# Designing a nanobody against a BppU N-terminal domain-containing protein

Target: MANYEDIVIKQGTDVAIELELINADGSKKDLTNHSVSAMMKRRYQDSANDPMTQAFNSVVVTPPTDGIVTLSLTNTQTDALTTRGRYLYDVELSYTDSAGNSIISRVVEGQIEVSPSVTK

Starting nanobody, numbered sequentially: EVQLVESGGGLVQPGGSLRLSCAASGGTSITNEMGWFRQAPGKEREFVAAIDLDDGDTAYADSVKGRFTISADNSKNTAYLQMNSLKPEDTAVYYCAKPRGLRNLDWGQGTLVTVSS

Modelled complex:
Amino acid sequence: MANYEDIVIKQGTDVAIELELINADGSKKDLTNHSVSAMMKRRYQDSANDPMTQAFNSVVVTPPTDGIVTLSLTNTQTDALTTRGRYLYDVELSYTDSAGNSIISRVVEGQIEVSPSVTK
Amino acid sequence: EVQLVESGGGLVQPGGSLRLSCAASGGTSITNEMGWFRQAPGKEREFVAAIDLDDGDTAYADSVKGRFTISADNSKNTAYLQMNSLKPEDTAVYYCAKPRGLRNLDWGQGTLVTVSS
């Protein structure tokens, strides 16, 4: 089950969000050989091509045994989010197992509130 | 965890009407989208309608446009689906849903709608 986290970002600013992923037993999640992706969209039914649908720049922070992921958006990307309110998002990890199967795990999900820019 | 309780299903003749209700309670994400999906026997669950509780924006599947209307009462955290001009093809279990994140939905137990002469 993915952890639920609500986030606030400001339109027109650079954003960097650090997530620490923790196993159920309290240990750090080992992200060795994992990749991370994260996306946000305004409505559940919106397509990937919707203007308000945005992929994060996402990376596993070295060393991967620390369980840390950084999600970022540039000020241009956040400025393009002109619809006010709450957006849906999630964070997925992926890796390939020894049999060659792609394994995808959704580790964080929730809503992002986009605060509007005063300057338009 | 959000709890979703549907009501209003039943047996109706073709051309008839039903009104479904979905009350949401619990959880921390209390004001956002609510919607309806349906699953006919032997078919995959399909989208029917959704409403954004913050701004009232709606979306409908093509198969129900003009016949179904979704609305909400934010004071009760309740969404409604008014179903008019019902057809046998509308027979299904109707599920209320509420997004938890980008891909996950919280689901209700479902309410059966049968359209039969």

Every structure and outcome here comes from computation, and none has been confirmed by experiment.

## 1. T31I/R100S

Problem: Does T31I/R100S in the nanobody weaken or strengthen predicted binding?

Solution: It weakens it greatly, and the variant cannot be placed reliably. In the parent sequence, our best design so far, CDR1's T31 grazes target R86, while CDR3's R100 lies against target Y4 and forms a salt bridge with E109. Serine cannot supply that charge, though either mutation could be responsible.

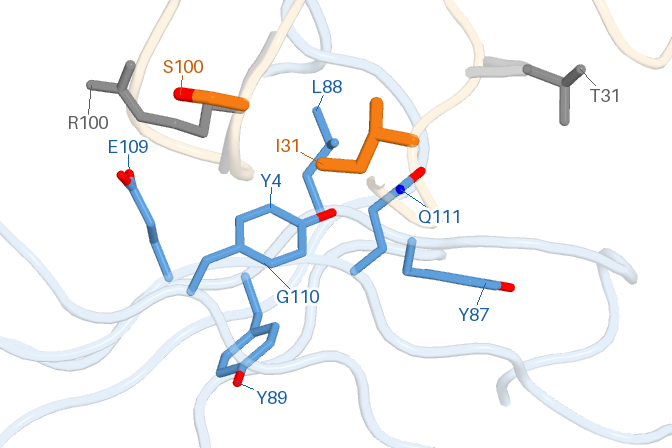
T31I/R100S overlaid on the parent's pose near target Y4 and E109, with old side chains gray, new ones orange and target residues blue. These views use one predicted model apiece and draw its polar contacts as dashes; a bond that most other predictions lack is treated as absent in the text.

## 2. D55V/R100F/L102E

Problem: After D55V/R100F/L102E, does predicted binding go down?

Solution: Yes, steeply, with no dependable pose. The mutations remove the charges pairing CDR2's D55 with target R42 and R43, and R100 with target E109. CDR3's L102 rests on target strand residues including M39, Y89 and D90, where glutamate may be repelled by the aspartate.

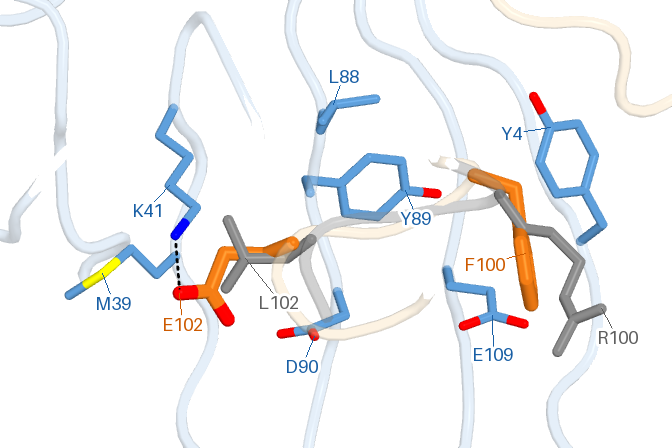
R100F and L102E near target Y4, M39, D90 and E109.

## 3. G101A

Problem: Does G101A make the nanobody a less effective binder in the prediction?

Solution: No, more effective, and this variant becomes the parent sequence. The CDR3 glycine only brushes the target, whereas alanine settles against target E109 and G110. Its methyl probably fills a small gap and steadies the loop. Binder R100 gains backbone hydrogen bonds to target Y4 and Q111, although CDR2's D54 and D55 lose salt bridges to target R86 and R42, respectively.

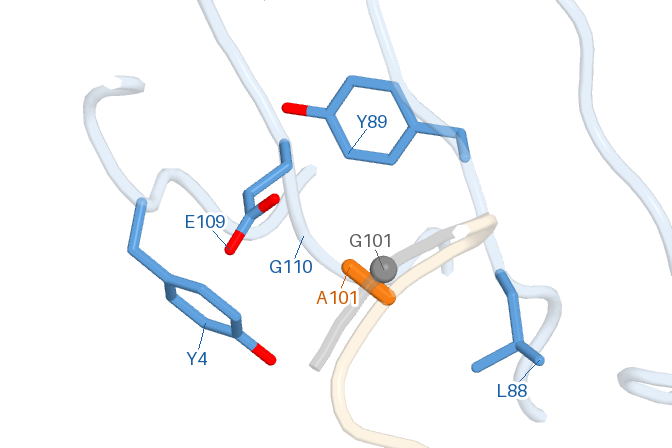
G101A beside target E109 and G110.

## 4. D54N/L102G/N104S

Problem: True or false: D54N/L102G/N104S costs predicted binding.

Solution: True, a great deal, and no convincing complex emerges. D54N removes the charge now paired with target R42, L102G strips away the side chain covering the target's strands, and N104S shortens a CDR3 residue that hydrogen-bonds to target E109. Their contributions cannot be separated.

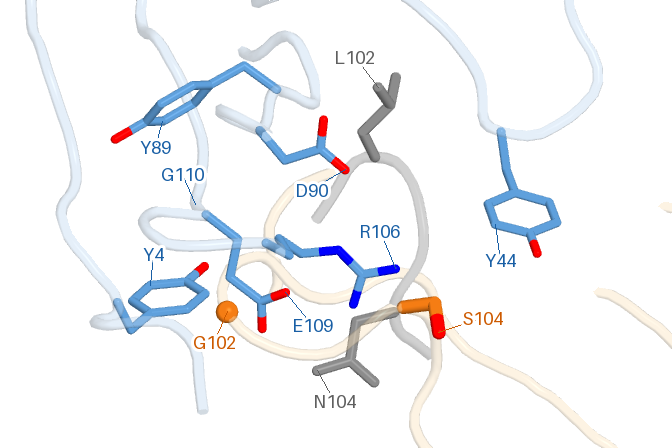
L102G and N104S overlaid on the parent's pose near target Y89, D90 and E109.

## 5. R100V/A101K/L102S

Problem: What does R100V/A101K/L102S do to predicted affinity?

Solution: It reduces it sharply, leaving the pose uncertain. In the parent, these CDR3 neighbors touch target Y4, G110 and M39, respectively. Lysine may crowd alanine's niche, while serine offers little of leucine's hydrophobic surface.

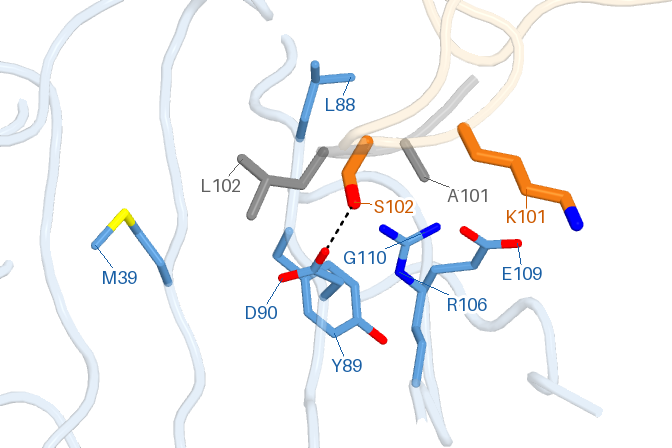
A101K and L102S near target M39, Y89, E109 and G110.

## 6. E33Q/R100V/A101T

Problem: Does E33Q/R100V/A101T strengthen or weaken modelled binding?

Solution: It weakens it severely, with no reliable placement. CDR1's E33 lies against target R43 and hydrogen-bonds to the backbone of target Y44. Glutamine gives up the negative charge beside that arginine, and two branched side chains may also strain CDR3.

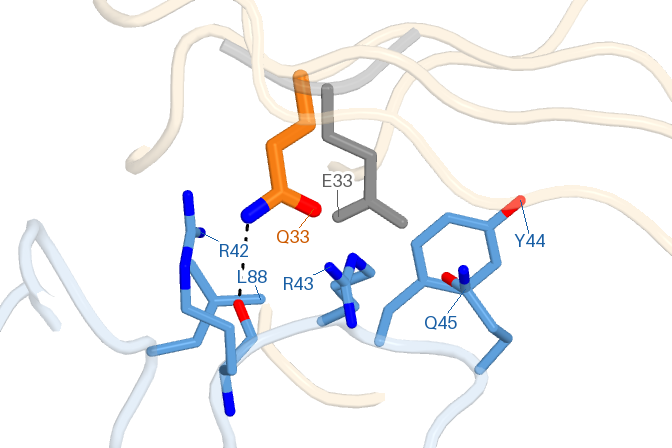
E33Q near target R43 and Y44.

## 7. L102Y

Problem: With L102Y, does predicted binding drop?

Solution: No, it stays about level, and the parent sequence stands. Tyrosine keeps leucine's contacts, including the backbone-to-backbone hydrogen bond with target Y89, and adds contact with target M40 and a backbone hydrogen bond with K41. The site apparently accommodates a ring, but the extra contacts bring no clear gain.

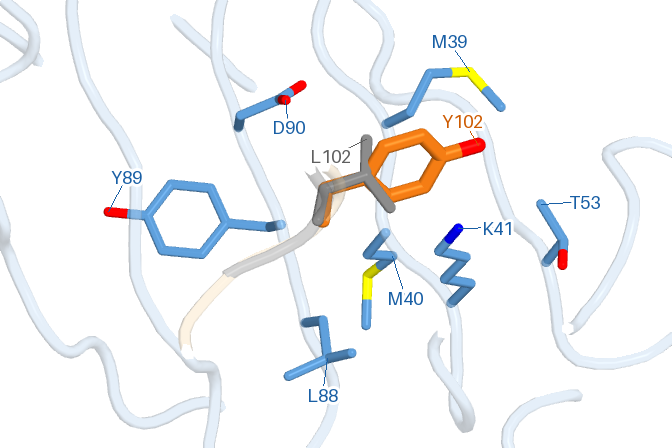
L102Y among target M39, M40, K41 and Y89.

## 8. I30L/D52P/L102F

Problem: Does I30L/D52P/L102F leave the nanobody less effective at binding in the model?

Solution: No, about equally effective, so the parent sequence stays. F102 makes the same contacts as tyrosine, suggesting the hydroxyl is dispensable. In CDR1, L30 trades packing against target R86 and Q111 for a backbone hydrogen bond with R86. In CDR2, positions 52, 55 and 57 lose salt bridges to target R43 while D54 gains one. Gains and losses may cancel.

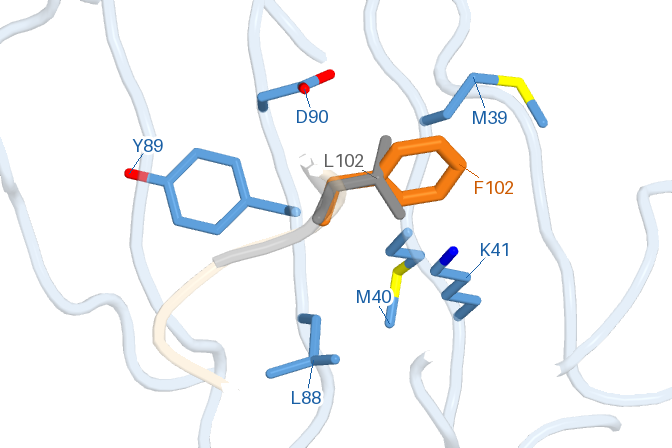
L102F among target M39, K41, L88 and Y89.

## 9. P99L/N104S/L105Q

Problem: True or false: P99L/N104S/L105Q sacrifices predicted binding.

Solution: True, and heavily; the pose becomes unreliable. CDR3's P99 and L105 both lean on target Y44, with P99 also touching L88. Losing proline's rigidity, leucine's nonpolar surface or N104's reach to target E109 could each contribute.

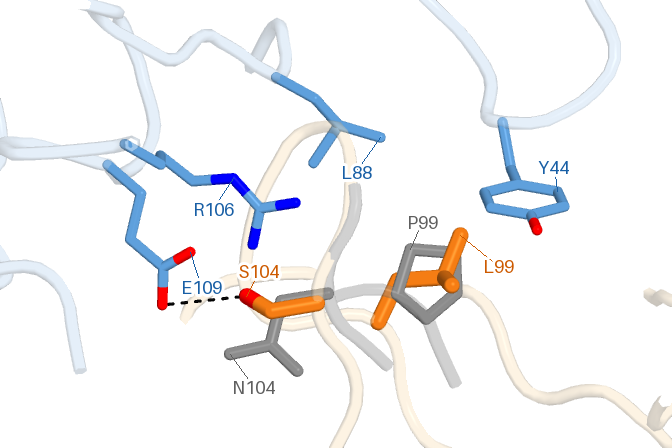
P99L and N104S near target Y44, L88 and E109.

## 10. A101V

Problem: How does A101V affect expected affinity?

Solution: It lowers it drastically, and the variant finds no trustworthy pose. Alanine sits against target E109 and G110, and valine adds just two methyl groups. Since alanine also outperforms glycine, the space probably fits one methyl and little more.

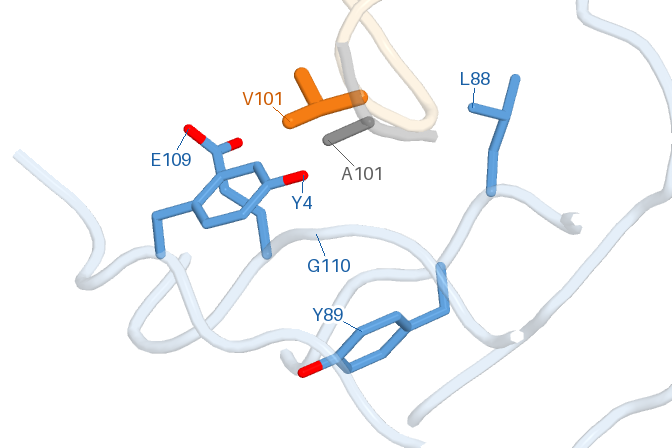
A101V beside target E109 and G110.

## 11. N104G

Problem: Does N104G weaken or strengthen computed binding?

Solution: It weakens it greatly, leaving no well-defined complex. Asparagine both touches and hydrogen-bonds to target E109. Glycine has no side chain to do either, and may also loosen CDR3.

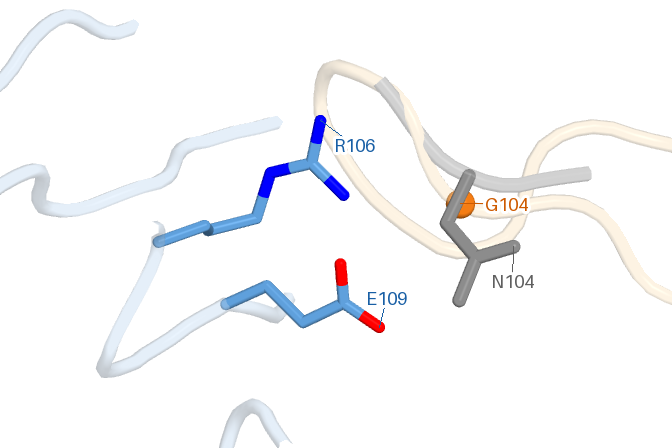
N104G near target R106 and E109.

## 12. N32G/R100K/L102Y

Problem: After N32G/R100K/L102Y, does predicted binding fall?

Solution: No, it rises, and all three mutations enter the parent sequence. CDR1's position 32, previously without a steady contact, now skims target R86. K100 preserves arginine's contacts with target Y4 and Q111, and Y102 again adds the bond to target K41. Binder E33 and D55 gain salt bridges to target R43 and R42, respectively, while D52 loses its bridge to R43. L102Y alone was neutral, so the gain presumably needs at least one of its companions.

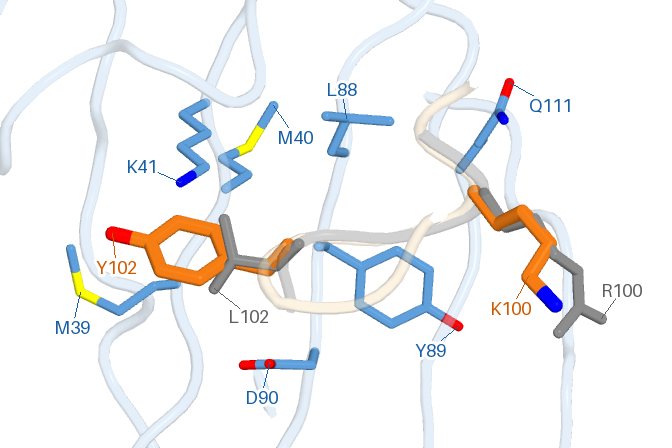
R100K and L102Y near target M39, K41, Y89 and Q111.

## 13. Y102Q

Problem: Does Y102Q render the nanobody less effective at binding, as predicted?

Solution: Yes, far less. Glutamine gains a hydrogen bond to target D90 but loses contact with M39 and M40, along with the backbone bonds to K41 and Y89. Leucine, phenylalanine and tyrosine all maintain the Y89 bond, so hydrophobic bulk likely holds this stretch of CDR3 against the strand.

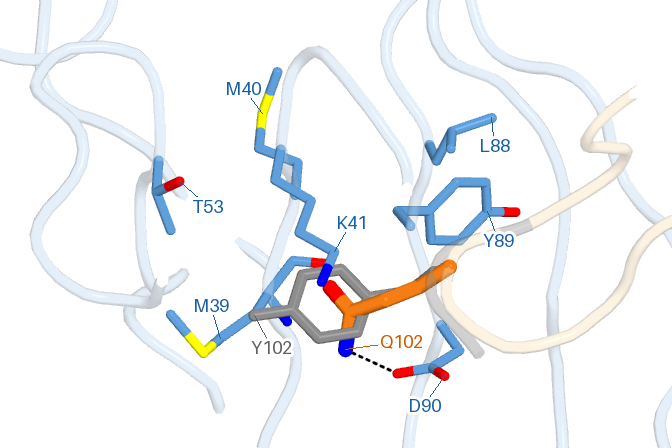
Y102Q near target M39, K41, Y89 and D90.

## 14. N104Y

Problem: True or false: N104Y gives up some predicted binding.

Solution: True, binding is weaker in the model. Tyrosine still touches target E109 but loses the hydrogen bond, and binder E33 loses its bond to target Y44's backbone. Together with N104G, this suggests that contact helps, but a well-placed amide helps more.

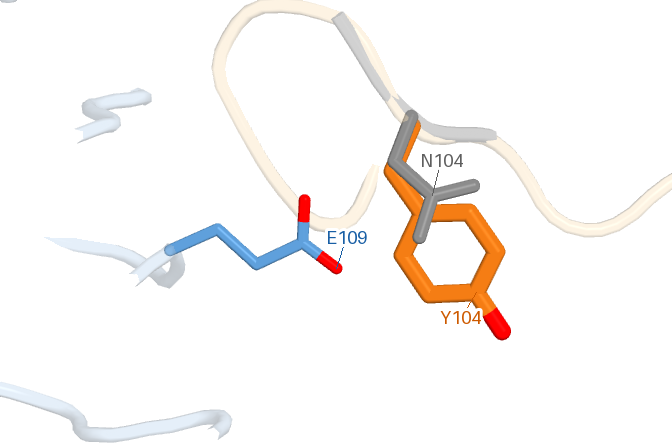
N104Y beside target E109.

## 15. D55E/R103H

Problem: What happens to predicted affinity with D55E/R103H?

Solution: It increases, and both mutations join the parent sequence. CDR3's R103 forms salt bridges with target D90 and E92 but sits close to the positively charged R106. Histidine instead hydrogen-bonds to D90 and R106, plausibly easing repulsion. E55 exchanges aspartate's bridge to target R42 for contact with T83, and binder D52 regains its bridge to target R43 as E33 loses its own. Neither mutation is tested alone.

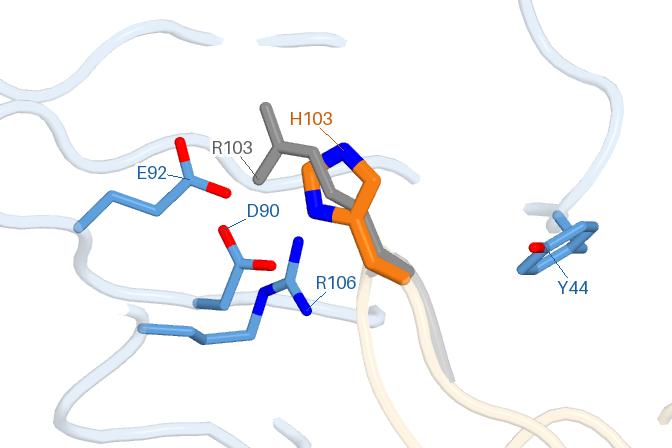
R103H among target D90, E92 and R106.

## 16. D57Y/K100E/N104Y

Problem: Does D57Y/K100E/N104Y strengthen or weaken predicted binding?

Solution: It weakens it markedly, with no credible pose. D57Y removes a CDR2 salt bridge to target R43, and K100E brings negative charge near target E109. N104Y is already unfavorable alone, and the others may compound it.

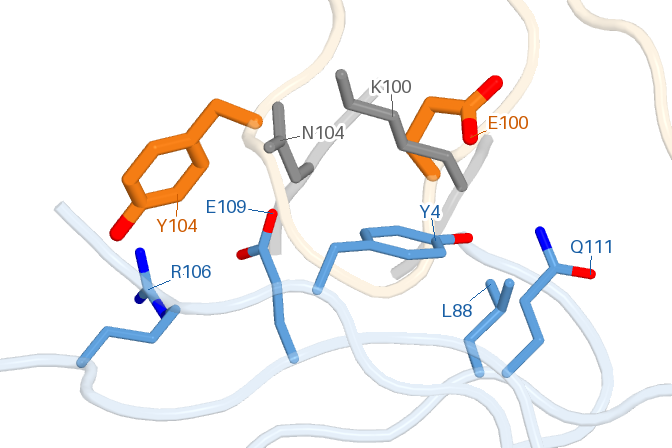
K100E and N104Y overlaid on the parent's pose near target Y4, R106 and E109.

## 17. E55D/A101G/Y102L

Problem: With E55D/A101G/Y102L, does modelled binding decline?

Solution: Yes, sharply. All three restore starting residues. D55 recovers its bridge to target R42, but G101 only brushes the surface, and L102 keeps its packing without the backbone bonds to target K41 and Y89. Binder K100 also loses its bond to target Y4. Losing alanine's methyl probably contributes, given variant 3.

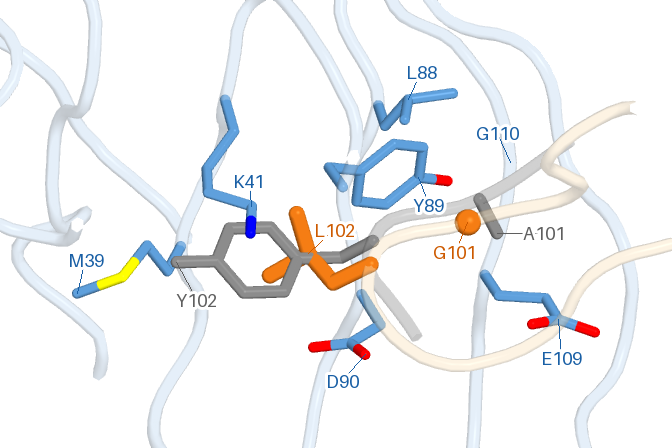
A101G and Y102L near target K41, Y89, E109 and G110.

## What the target wants

The best design is variant 15, carrying N32G/D55E/R100K/G101A/L102Y/R103H, with a confidently modelled interface and far better predicted binding than the start.

Final sequence: EVQLVESGGGLVQPGGSLRLSCAASGGTSITGEMGWFRQAPGKEREFVAAIDLDEGDTAYADSVKGRFTISADNSKNTAYLQMNSLKPEDTAVYYCAKPKAYHNLDWGQGTLVTVSS

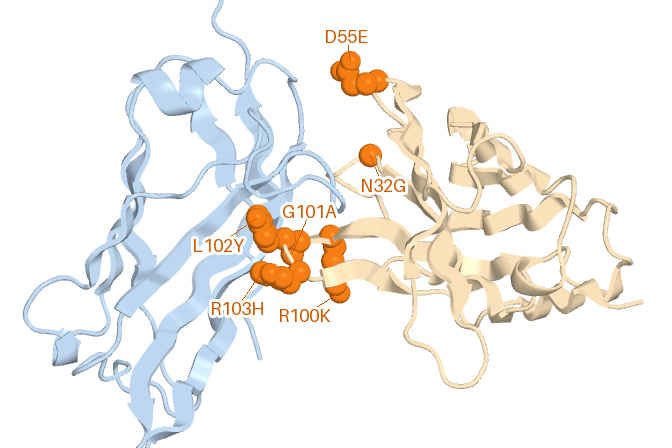
The final complex, with the target pale blue, the nanobody pale orange and mutated side chains as orange spheres.

The predictions favor a CDR3 fitted closely to the target's strands: alanine at 101 against target E109 and G110, a large hydrophobic or aromatic residue at 102 with its backbone bonded to target Y89, and asparagine at 104 bonding to target E109. Lysine or arginine suits 100, and histidine suits 103 between target D90 and R106, though these positions change only alongside others.

At the target's loops, the best model keeps binder P99, L105 and framework F37 against Y44, framework F47 against Q45, and acidic E33, D52 and D57 around R42 and R43. Individual salt bridges there appear exchangeable.

The predictions argue against glycine or anything larger than alanine at 101, small or nonaromatic polar residues at 102, and giving up the amide at 104.